Shaping a minibinder for a Burkholderiales sugar transferase domain protein

A methionine on a target helix lies at the heart of this site, with several of the binder's phenylalanines gathered around it. The target is a nucleotide-diphospho-sugar transferase domain-containing protein from Burkholderiales, possibly shown here as a single domain, and the binder is an 82-residue helical miniprotein. Every structure and binding verdict below comes from computation, not experiment.

Target sequence: MNTPPPKRPRSLMIATPIMDGLLDYRHVAALMGSADLLRRHGVRYTIAYEIGNSLIADARNRLVARFLAEDWDDLLFIDADIAWQPESLLRLLAWDVPFVAATYPRKSATPRFAIEFGPTITRVGELFVASRVGTGFMRLRRDALQRLAAAHPELRLRDSNDPPNPHYMALFDTGVHEGQYVGEDFLFCDRWRALGGQVLVDADIPLQHIGTRVWEGRLADFLQPNRGAAA

Starting binder: GYLTSEEFAKVFKEAFDEVIDEVRRRYGSKGEDKFRRAISKALIKFLEKLGDYDFSDFNPEELKKIFLAIFYEAAEIFEQQQ

The predicted pose of the binder on its target:
């Protein structure tokens, strides 16, 4: 796969919220392969995790706050249950736009992707214009996040950490939008579009969305450990 | 030469499966779950410092040894904390 050469190397924070503290080997392998390619292309990068936060929206807010407090050009959200081809990461980085993502199949019986389009599907060059997209593989330029933060001073959060991060804001939040309950990723997209931003999607990037194990049981078996047929 | 993304994934999987199979045999599925968490903690620490390393010059056997060392160190810590 050919990616367009970058006009100049942009630095990158790869950011992953980890709710349950588990990593899939395919995610790790994709990340290591990506790190090798980034190094070979002279791209300065860091890998940032937010671990054990019970609220995924807040984990993302913490990662954005870290990004804004540090000196990186782009933030790339990658969910811990996503795997990708390392070349796809470079491809996503190469787009000269403030907001670009790739999407993935949802974990459901029906084949649906984590994306919503408007009434008409339109394009900007090779990129599709979406209304909303999941955060599982989403690249944000620094100026996009700065614009969002500047537009929403009311979302500033008190940070009890020491030292406090002045960039801690609820840019990812669940809420009500036009009478509908909206998740944190989709509300973030709505905020971006409200500023006149475009949610751009590279439809040609393949992603793996990795399922978790099924923990199953019935209480009767747990209360009667030796029951072959009793519970 | 250098390793492709597929070779990284293959080497990682081989090392991971070898260790997880041994843990499953010794400690069952409950022990496997606890060990996967220990491995993930060790991997997160390693991955956060990945930019300090250059693995492109490693052959697959050298890379596998590094992964196995990480995984067995996690296993050692896990066993000491039981």
């Amino acid at each position: 796969m050919n990616t367009p050469p970058p006009k100049r190397p942009r630095s990158l924070m790869i950011a992953t919220p980890i709710m349950d503290g588990l990593l899939d080997y395919r995610h790790v392998a994709a990340l290591m392969g990506s790190a090798d390619l980034l190094r070979r292309h002279g791209v300065r990068y860091t890998i940032a995790y937010e671990i054990g936060n019970s609220l995924i929206a807040d984990a993302r807010n913490r990662l954005v706050a870290r990004f804004l407090a540090e000196d990186w050009d782009d933030l790339l959200f990658i969910d811990a249950d996503i795997a990708w081809q390392p070349e796809s990461l470079l491809r996503l980085l190469a787009w000269d736009v403030p907001f670009v993502a790739a999407t993935y199949p949802r974990k459901s019986a029906t084949p649906r992707f984590a994306i919503e389009f408007g009434p008409t599907i339109t394009r900007v060059g090779e990129l599709f214009v979406a209304s909303r997209v999941g955060t599982g593989f989403m690249r944000l330029r620094r100026d996009a996040l700065q614009r969002l933060a500047a537009a929403h001073p009311e979302l500033r959060l008190r940070d009890s950490n020491d030292p406090p991060n002045p960039h801690y804001m609820a840019l990812f939040d669940t809420g009500v939008h036009e009478g509908q309950y909206v998740g944190e990723d989709f509300l973030f997209c709505d905020r971006w579009r409200a500023l006149g931003g475009q949610v751009l999607v590279d439809a040609d990037i393949p992603l793996q969305h990795i399922g978790t194990r099924v923990w199953e049981g019935r209480l009767a078996d747990f209360l009667q450990p030796n029951r072959g047929a009793a519970a | 030469g250098y390793l492709t993304s597929e070779e990284f994934a293959k080497v990682f999987k081989e090392a991971f499966d070898e260790v997880i199979d041994e843990v499953r045999r010794r400690y069952g599925s409950k022990g496997e779950d606890k060990f996967r968490r220990a491995i993930s903690k060790a991997l997160i620490k390693f991955l956060e410092k990945l930019g300090d390393y250059d693995f492109s010059d490693f052959n697959p056997e050298e890379l596998k040894k590094i992964f196995l060392a990480i995984f067995y160190e996690a296993a050692e810590i896990f066993e000491q904390q039981q």

The methionine is target M32. The binder's first helix lies near target Y25 and P86, while its second runs from the target loop at D20 to L23, across strand residues I47, Y49 and I51, toward R39. Each candidate makes substitutions in the working design, the best binder so far, and is compared with it.

Q: Binder S5, in the first helix, rests against target P86, and binder Y53, in a loop, only grazes target R39. What does S5->V/Y53->L do?

A: The modelled interface improves, and this becomes the working design. V5 keeps target P86 and adds A29 and A30, while L53 has no lasting contact. Elsewhere, binder A9 meets target Y25 and binder F58 meets M32, though binder K13 leaves Y25 and binder L47 leaves V28. Valine plausibly suits this nonpolar patch better than serine, but neither substitution is tested alone.

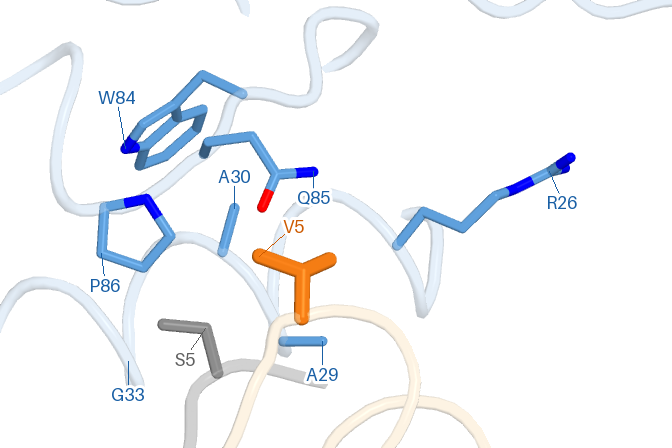
S5->V near target A29, A30 and P86, with the old side chain gray, the new one orange and target residues blue. Dashes in these pictures mark polar contacts in a single prediction; the description keeps to bonds found in a majority of the models.

Q: Binder L63, in the third helix, just brushes target M32. How does L63->M fare?

A: Predicted affinity is about the same, so the working design stands. M63 now packs against target M32, and binder K13 regains target Y25, but binder R37 loses target L22. One flexible nonpolar side chain seems to serve about as well as the other.

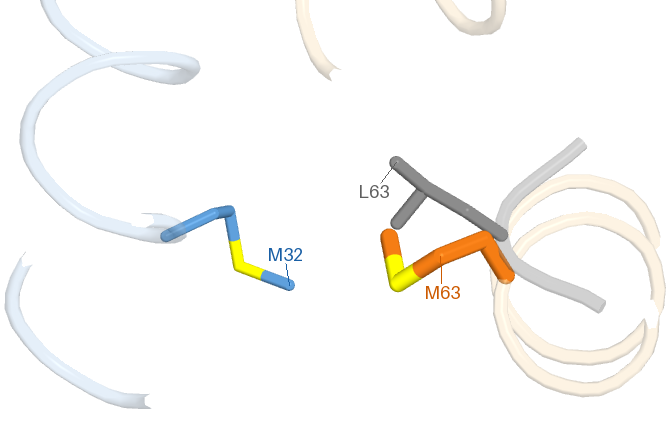
L63->M beside target M32.

Q: Binder Y2, in the opening loop, lies against target L37 and E87 in the working design and hydrogen bonds to E87. What follows from Y2->K?

A: The candidate ranks about level and is not kept. K2 has only a glancing contact with target R40. Since losing the tyrosine's contacts costs so little, this end of the binder probably contributes little.

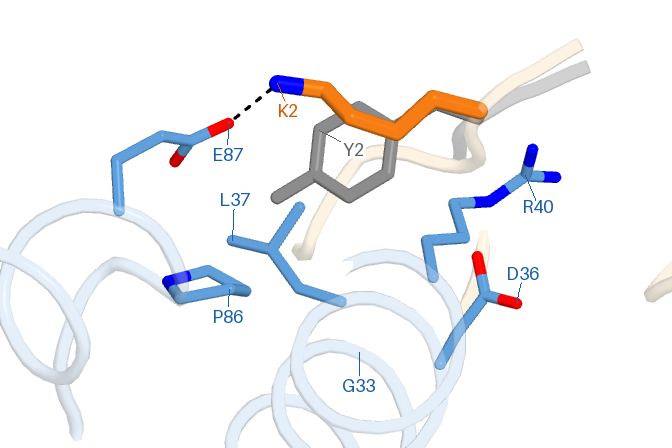
Y2->K among target L37, R40 and E87.

Q: Binder L43, in the second helix, touches target V28, and binder F58, in a loop, touches target M32 and D36. What about L43->R/F58->L?

A: The pair is far less likely to bind, by the model, and is dropped. No reliable placement on the target emerges, so there are no new contacts to read. A charge beside a nonpolar valine could be responsible, as could the loss of an aromatic ring beside the methionine.

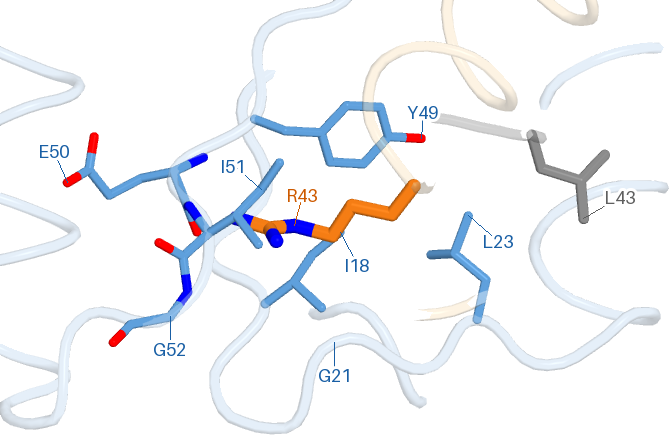
L43->R, with the variant laid onto the earlier design's pose, near target I18, L23, Y49 and I51.

Q: In the second helix, binder I44 nestles among target I18, L23, Y49 and I51, and binder L47 meets target L31 and Y49. What comes of I44->K/L47->F?

A: A large predicted loss leaves the working design unchanged. The model cannot settle on how this binder would sit. Lysine would bring a charge into a hydrophobic pocket and phenylalanine may crowd its neighbours, but their effects cannot be separated.

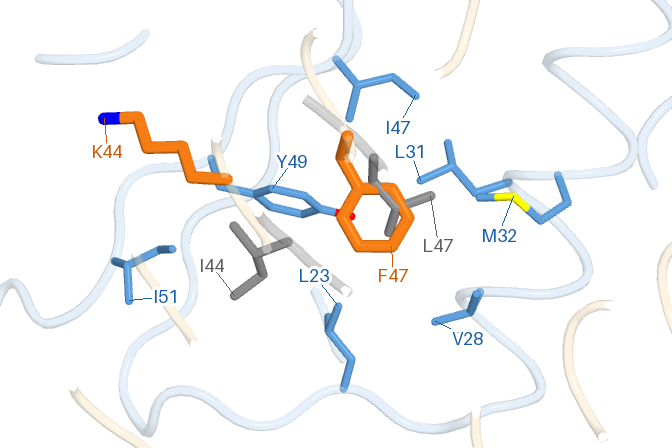
I44->K/L47->F with target L23, L31, Y49 and I51.

Q: Binder L43 leans on target V28. What happens with L43->I alone?

A: Predicted affinity decreases sharply, and leucine stays. I43 still touches target V28, while binder R37 loses its hydrogen bond to the backbone of target D20. These contacts hardly explain so large a fall. Isoleucine branches closer to the backbone, which may disturb how the helix packs.

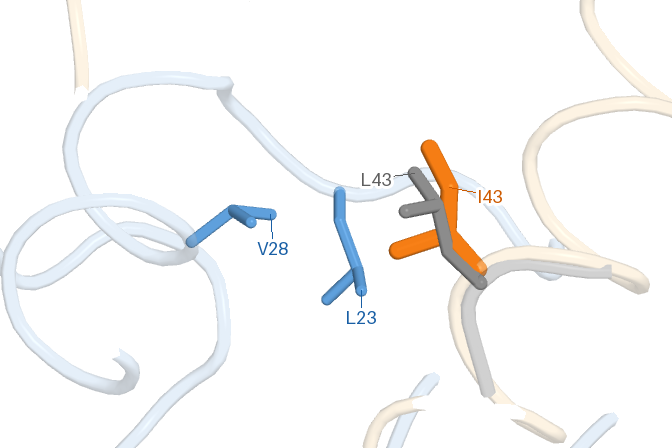
L43->I near target L23 and V28, with the old binder laid onto the new pose.

Q: Binder A9, in the first helix, touches target Y25, and binder F46, in the second, touches target M32. How does A9->L/F46->W compare?

A: It ranks far lower and is set aside. L9 reaches target Y25, R26 and A29, W46 stays on M32, and binder L47 recovers target V28. The added contacts do not account for the outcome. Both side chains grow, so crowding at either position is possible.

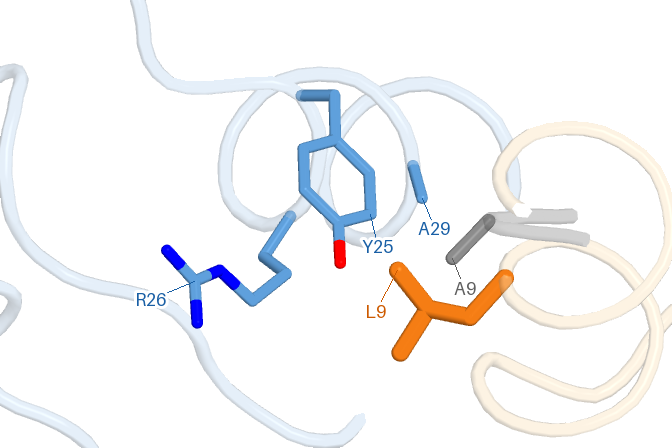
A9->L facing target Y25, R26 and A29.

Q: Binder F12, in the first helix, contacts target Y25 and V28. Binder R37, in the second, touches target L22 and hydrogen bonds to the backbone of D20. What does F12->H/R37->H bring?

A: It brings a predicted gain, and both histidines enter the working design. H12 keeps target Y25 but not V28 in this model. H37 preserves the bond to target D20 and packs against both G21 and L22. A compact ring that can donate a hydrogen bond may fit this loop better than a long arginine, although the gain could come from either substitution.

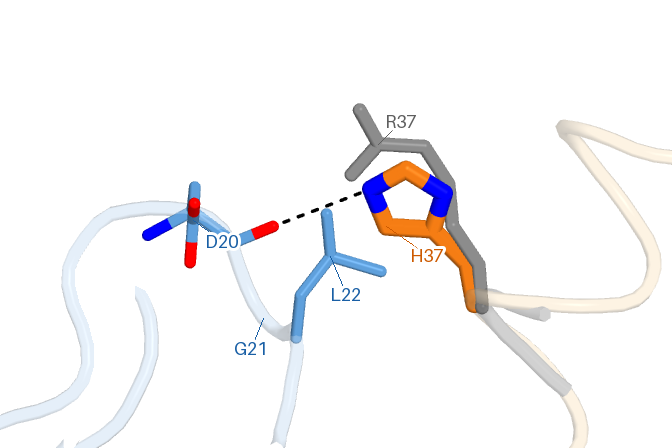
R37->H beside target D20, G21 and L22.

Q: Binder A9 sits by target Y25. Binder L50, in the second helix, lies on target A35 and I47 and makes a backbone hydrogen bond to Y45. What is the effect of A9->W/L50->M?

A: The modelled interface deteriorates severely, so neither is kept. W9 touches target Y25, but M50 finds no stable partner and the binder shifts. Binder H12 loses target Y25, binder H37 loses D20 and G21, and binder R36 comes close to the like-charged target R26. New contacts from binder L43 and F55 do not compensate. Tryptophan's bulk or the loss of leucine's fit could be behind the movement.

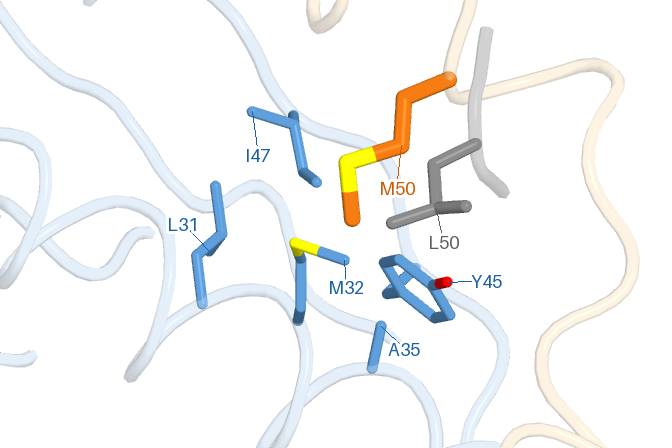
L50->M near target A35, Y45 and I47.

Q: Binder S40, in the second helix, touches target L22 and hydrogen bonds to the backbone of L23. Where does S40->N lead?

A: This candidate is less likely to bind, by the model, and serine remains. N40 keeps those contacts and adds a hydrogen bond to the backbone of target G21, but binder H37 loses its hold on D20 and G21. The longer side chain appears to win its bond at a neighbour's expense.

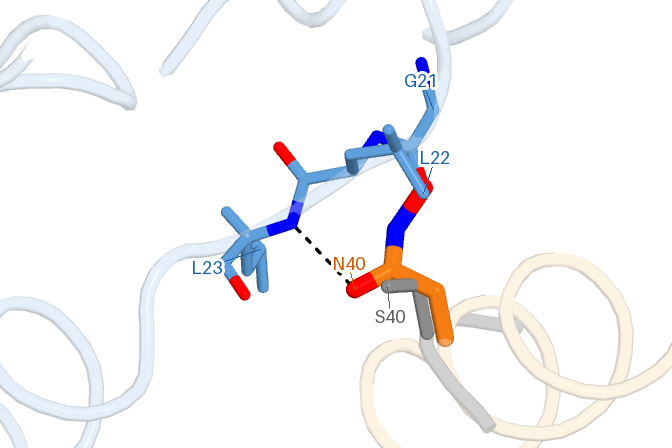
S40->N along target G21, L22 and L23.

Q: Binder L63 makes only faint contact with target M32. What does the model make of L63->N?

A: Predicted affinity decreases steeply, with no trustworthy binding arrangement, and the candidate is discarded. Methionine is tolerated here and polar asparagine is not. Position 63 may therefore support the binder's own hydrophobic core, a role that target contacts would not reveal.

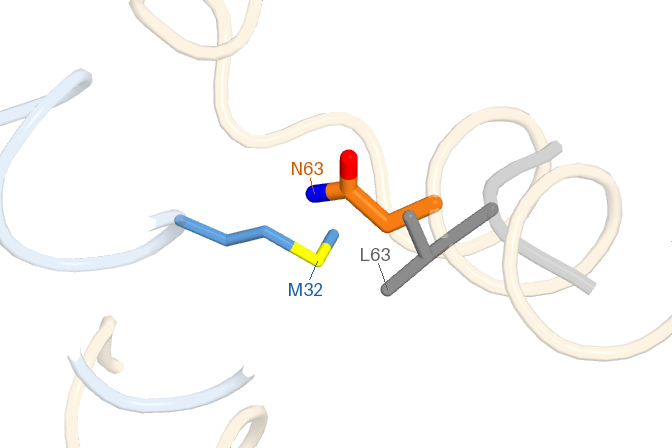
L63->N next to target M32.

Q: Binder I44 occupies the pocket formed by target I18, L23, Y49 and I51. How does I44->Y turn out?

A: The result is a large predicted loss, and it is not carried forward. Y44 retains the pocket contacts, adds target G21 and hydrogen bonds to the backbone of G21 and L22. Binder Y2 also gains target D36, and binder F55 gains M32. Contacts alone would suggest the opposite outcome, so perhaps the ring fits only with strain, or its hydroxyl is costly to bury.

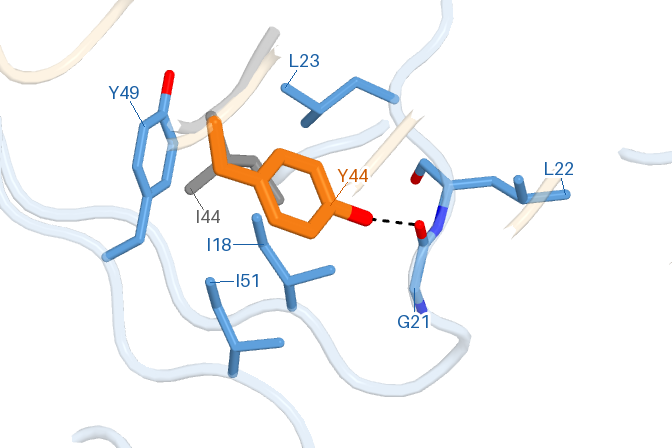
I44->Y among target I18, G21, L22, L23, Y49 and I51.

Q: With binder I44 in that same target pocket, what does I44->V do?

A: It ranks lower, and the working design keeps isoleucine. The binder adopts a different pose, in which V44 touches target I18 and G21 but no longer L23, Y49 or I51. Together with the tyrosine and lysine candidates, this suggests a pocket that prefers a nonpolar side chain of about isoleucine's size.

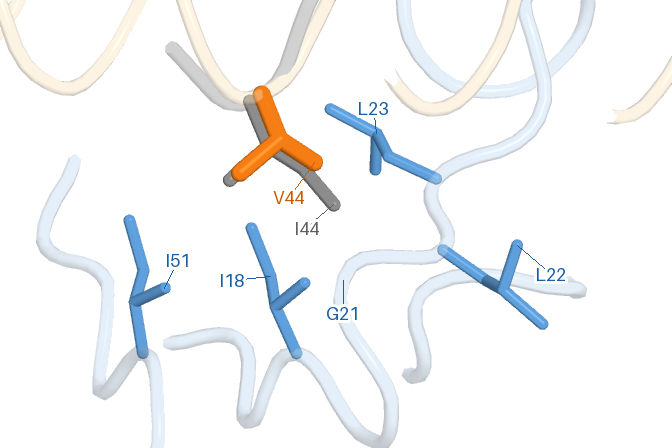
I44->V near target I18, G21, L23 and I51, with the old binder laid onto the new pose.

Q: Binder A9 lies against target Y25. What about A9->V on its own?

A: The modelled interface deteriorates greatly, and alanine is retained. The binder slides, leaving V9 on target A29. Binder V5, K13 and F16 find new partners, but binder F8 loses target A29, H12 loses Y25, and H37 loses its bond to D20. Every candidate enlarging position 9 does poorly in the model, and this one isolates the effect, suggesting that the helices approach too closely for more than a small side chain.

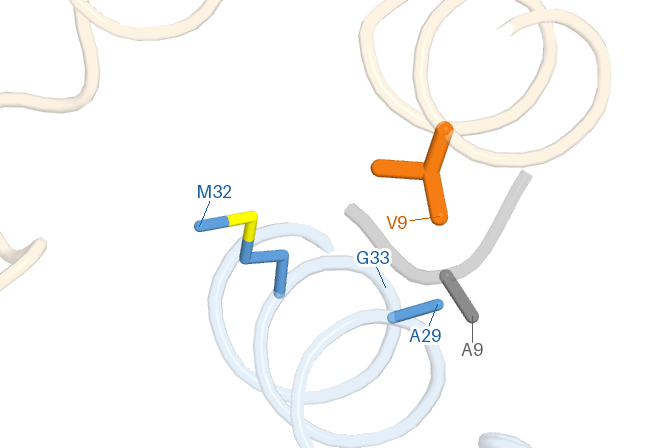
A9->V near target A29, M32 and G33, with the old binder laid onto the new pose.

Q: Binder F8, in the first helix, covers target A29, M32 and G33. What results from F8->Y?

A: Predicted affinity increases, and tyrosine joins the working design. Y8 keeps the same packing and reaches target D36, forming a hydrogen bond with it. Binder Y2 also meets target D36, binder K13 returns to Y25, and binder G51 makes a backbone hydrogen bond to R39. The hydroxyl likely helps because it finds a polar partner while the ring keeps its nonpolar seat.

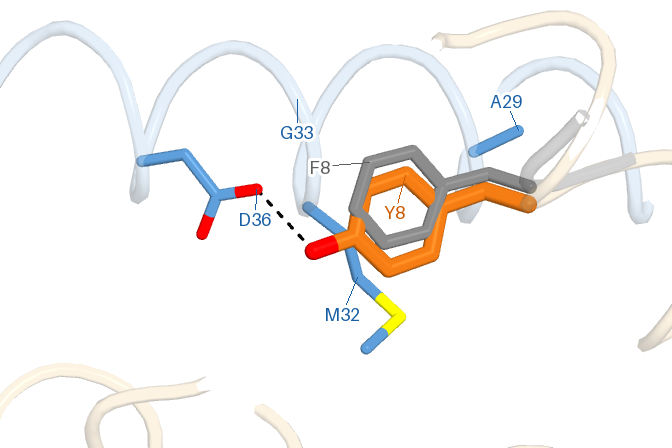
F8->Y with target A29, M32, G33 and D36.

That candidate is the best overall. It carries S5->V/F8->Y/F12->H/R37->H/Y53->L, ranks far higher than the starting binder, and has a confidently predicted interface.

Final binder: GYLTVEEYAKVHKEAFDEVIDEVRRRYGSKGEDKFRHAISKALIKFLEKLGDLDFSDFNPEELKKIFLAIFYEAAEIFEQQQ

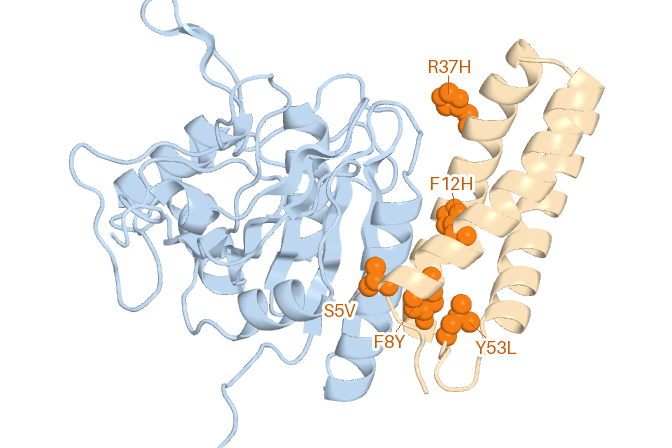
The whole final complex, with the target pale blue, the binder pale orange and the side chains that differ from the start as orange spheres.

For this target, the predictions favor a closely fitted hydrophobic centre with hydrogen bonds at its edges. Target M32 is surrounded by binder Y8, F46, L50, F55 and F67, with Y8 also bonding to target D36. On the second helix they favor isoleucine at 44 for the pocket by target Y49 and leucine at 43, with L47 and L50 continuing the nonpolar face. Against the target loop from D20 to L23, serine at 40 and histidine at 37 supply bonds to the backbone. Position 9 should stay small and position 63 nonpolar, while position 2 seems more forgiving. V5, H12, H37 and L53 belong to the favored design, though each arrived as part of a pair.

The predictions argue against added bulk at 9 or 40, isoleucine at 43, a larger or smaller residue at 44, and asparagine at 63. Charges at 43 and 44 also look risky, though they were tried only alongside other substitutions. Extra contacts are no guarantee of a predicted gain, especially when they displace those already there.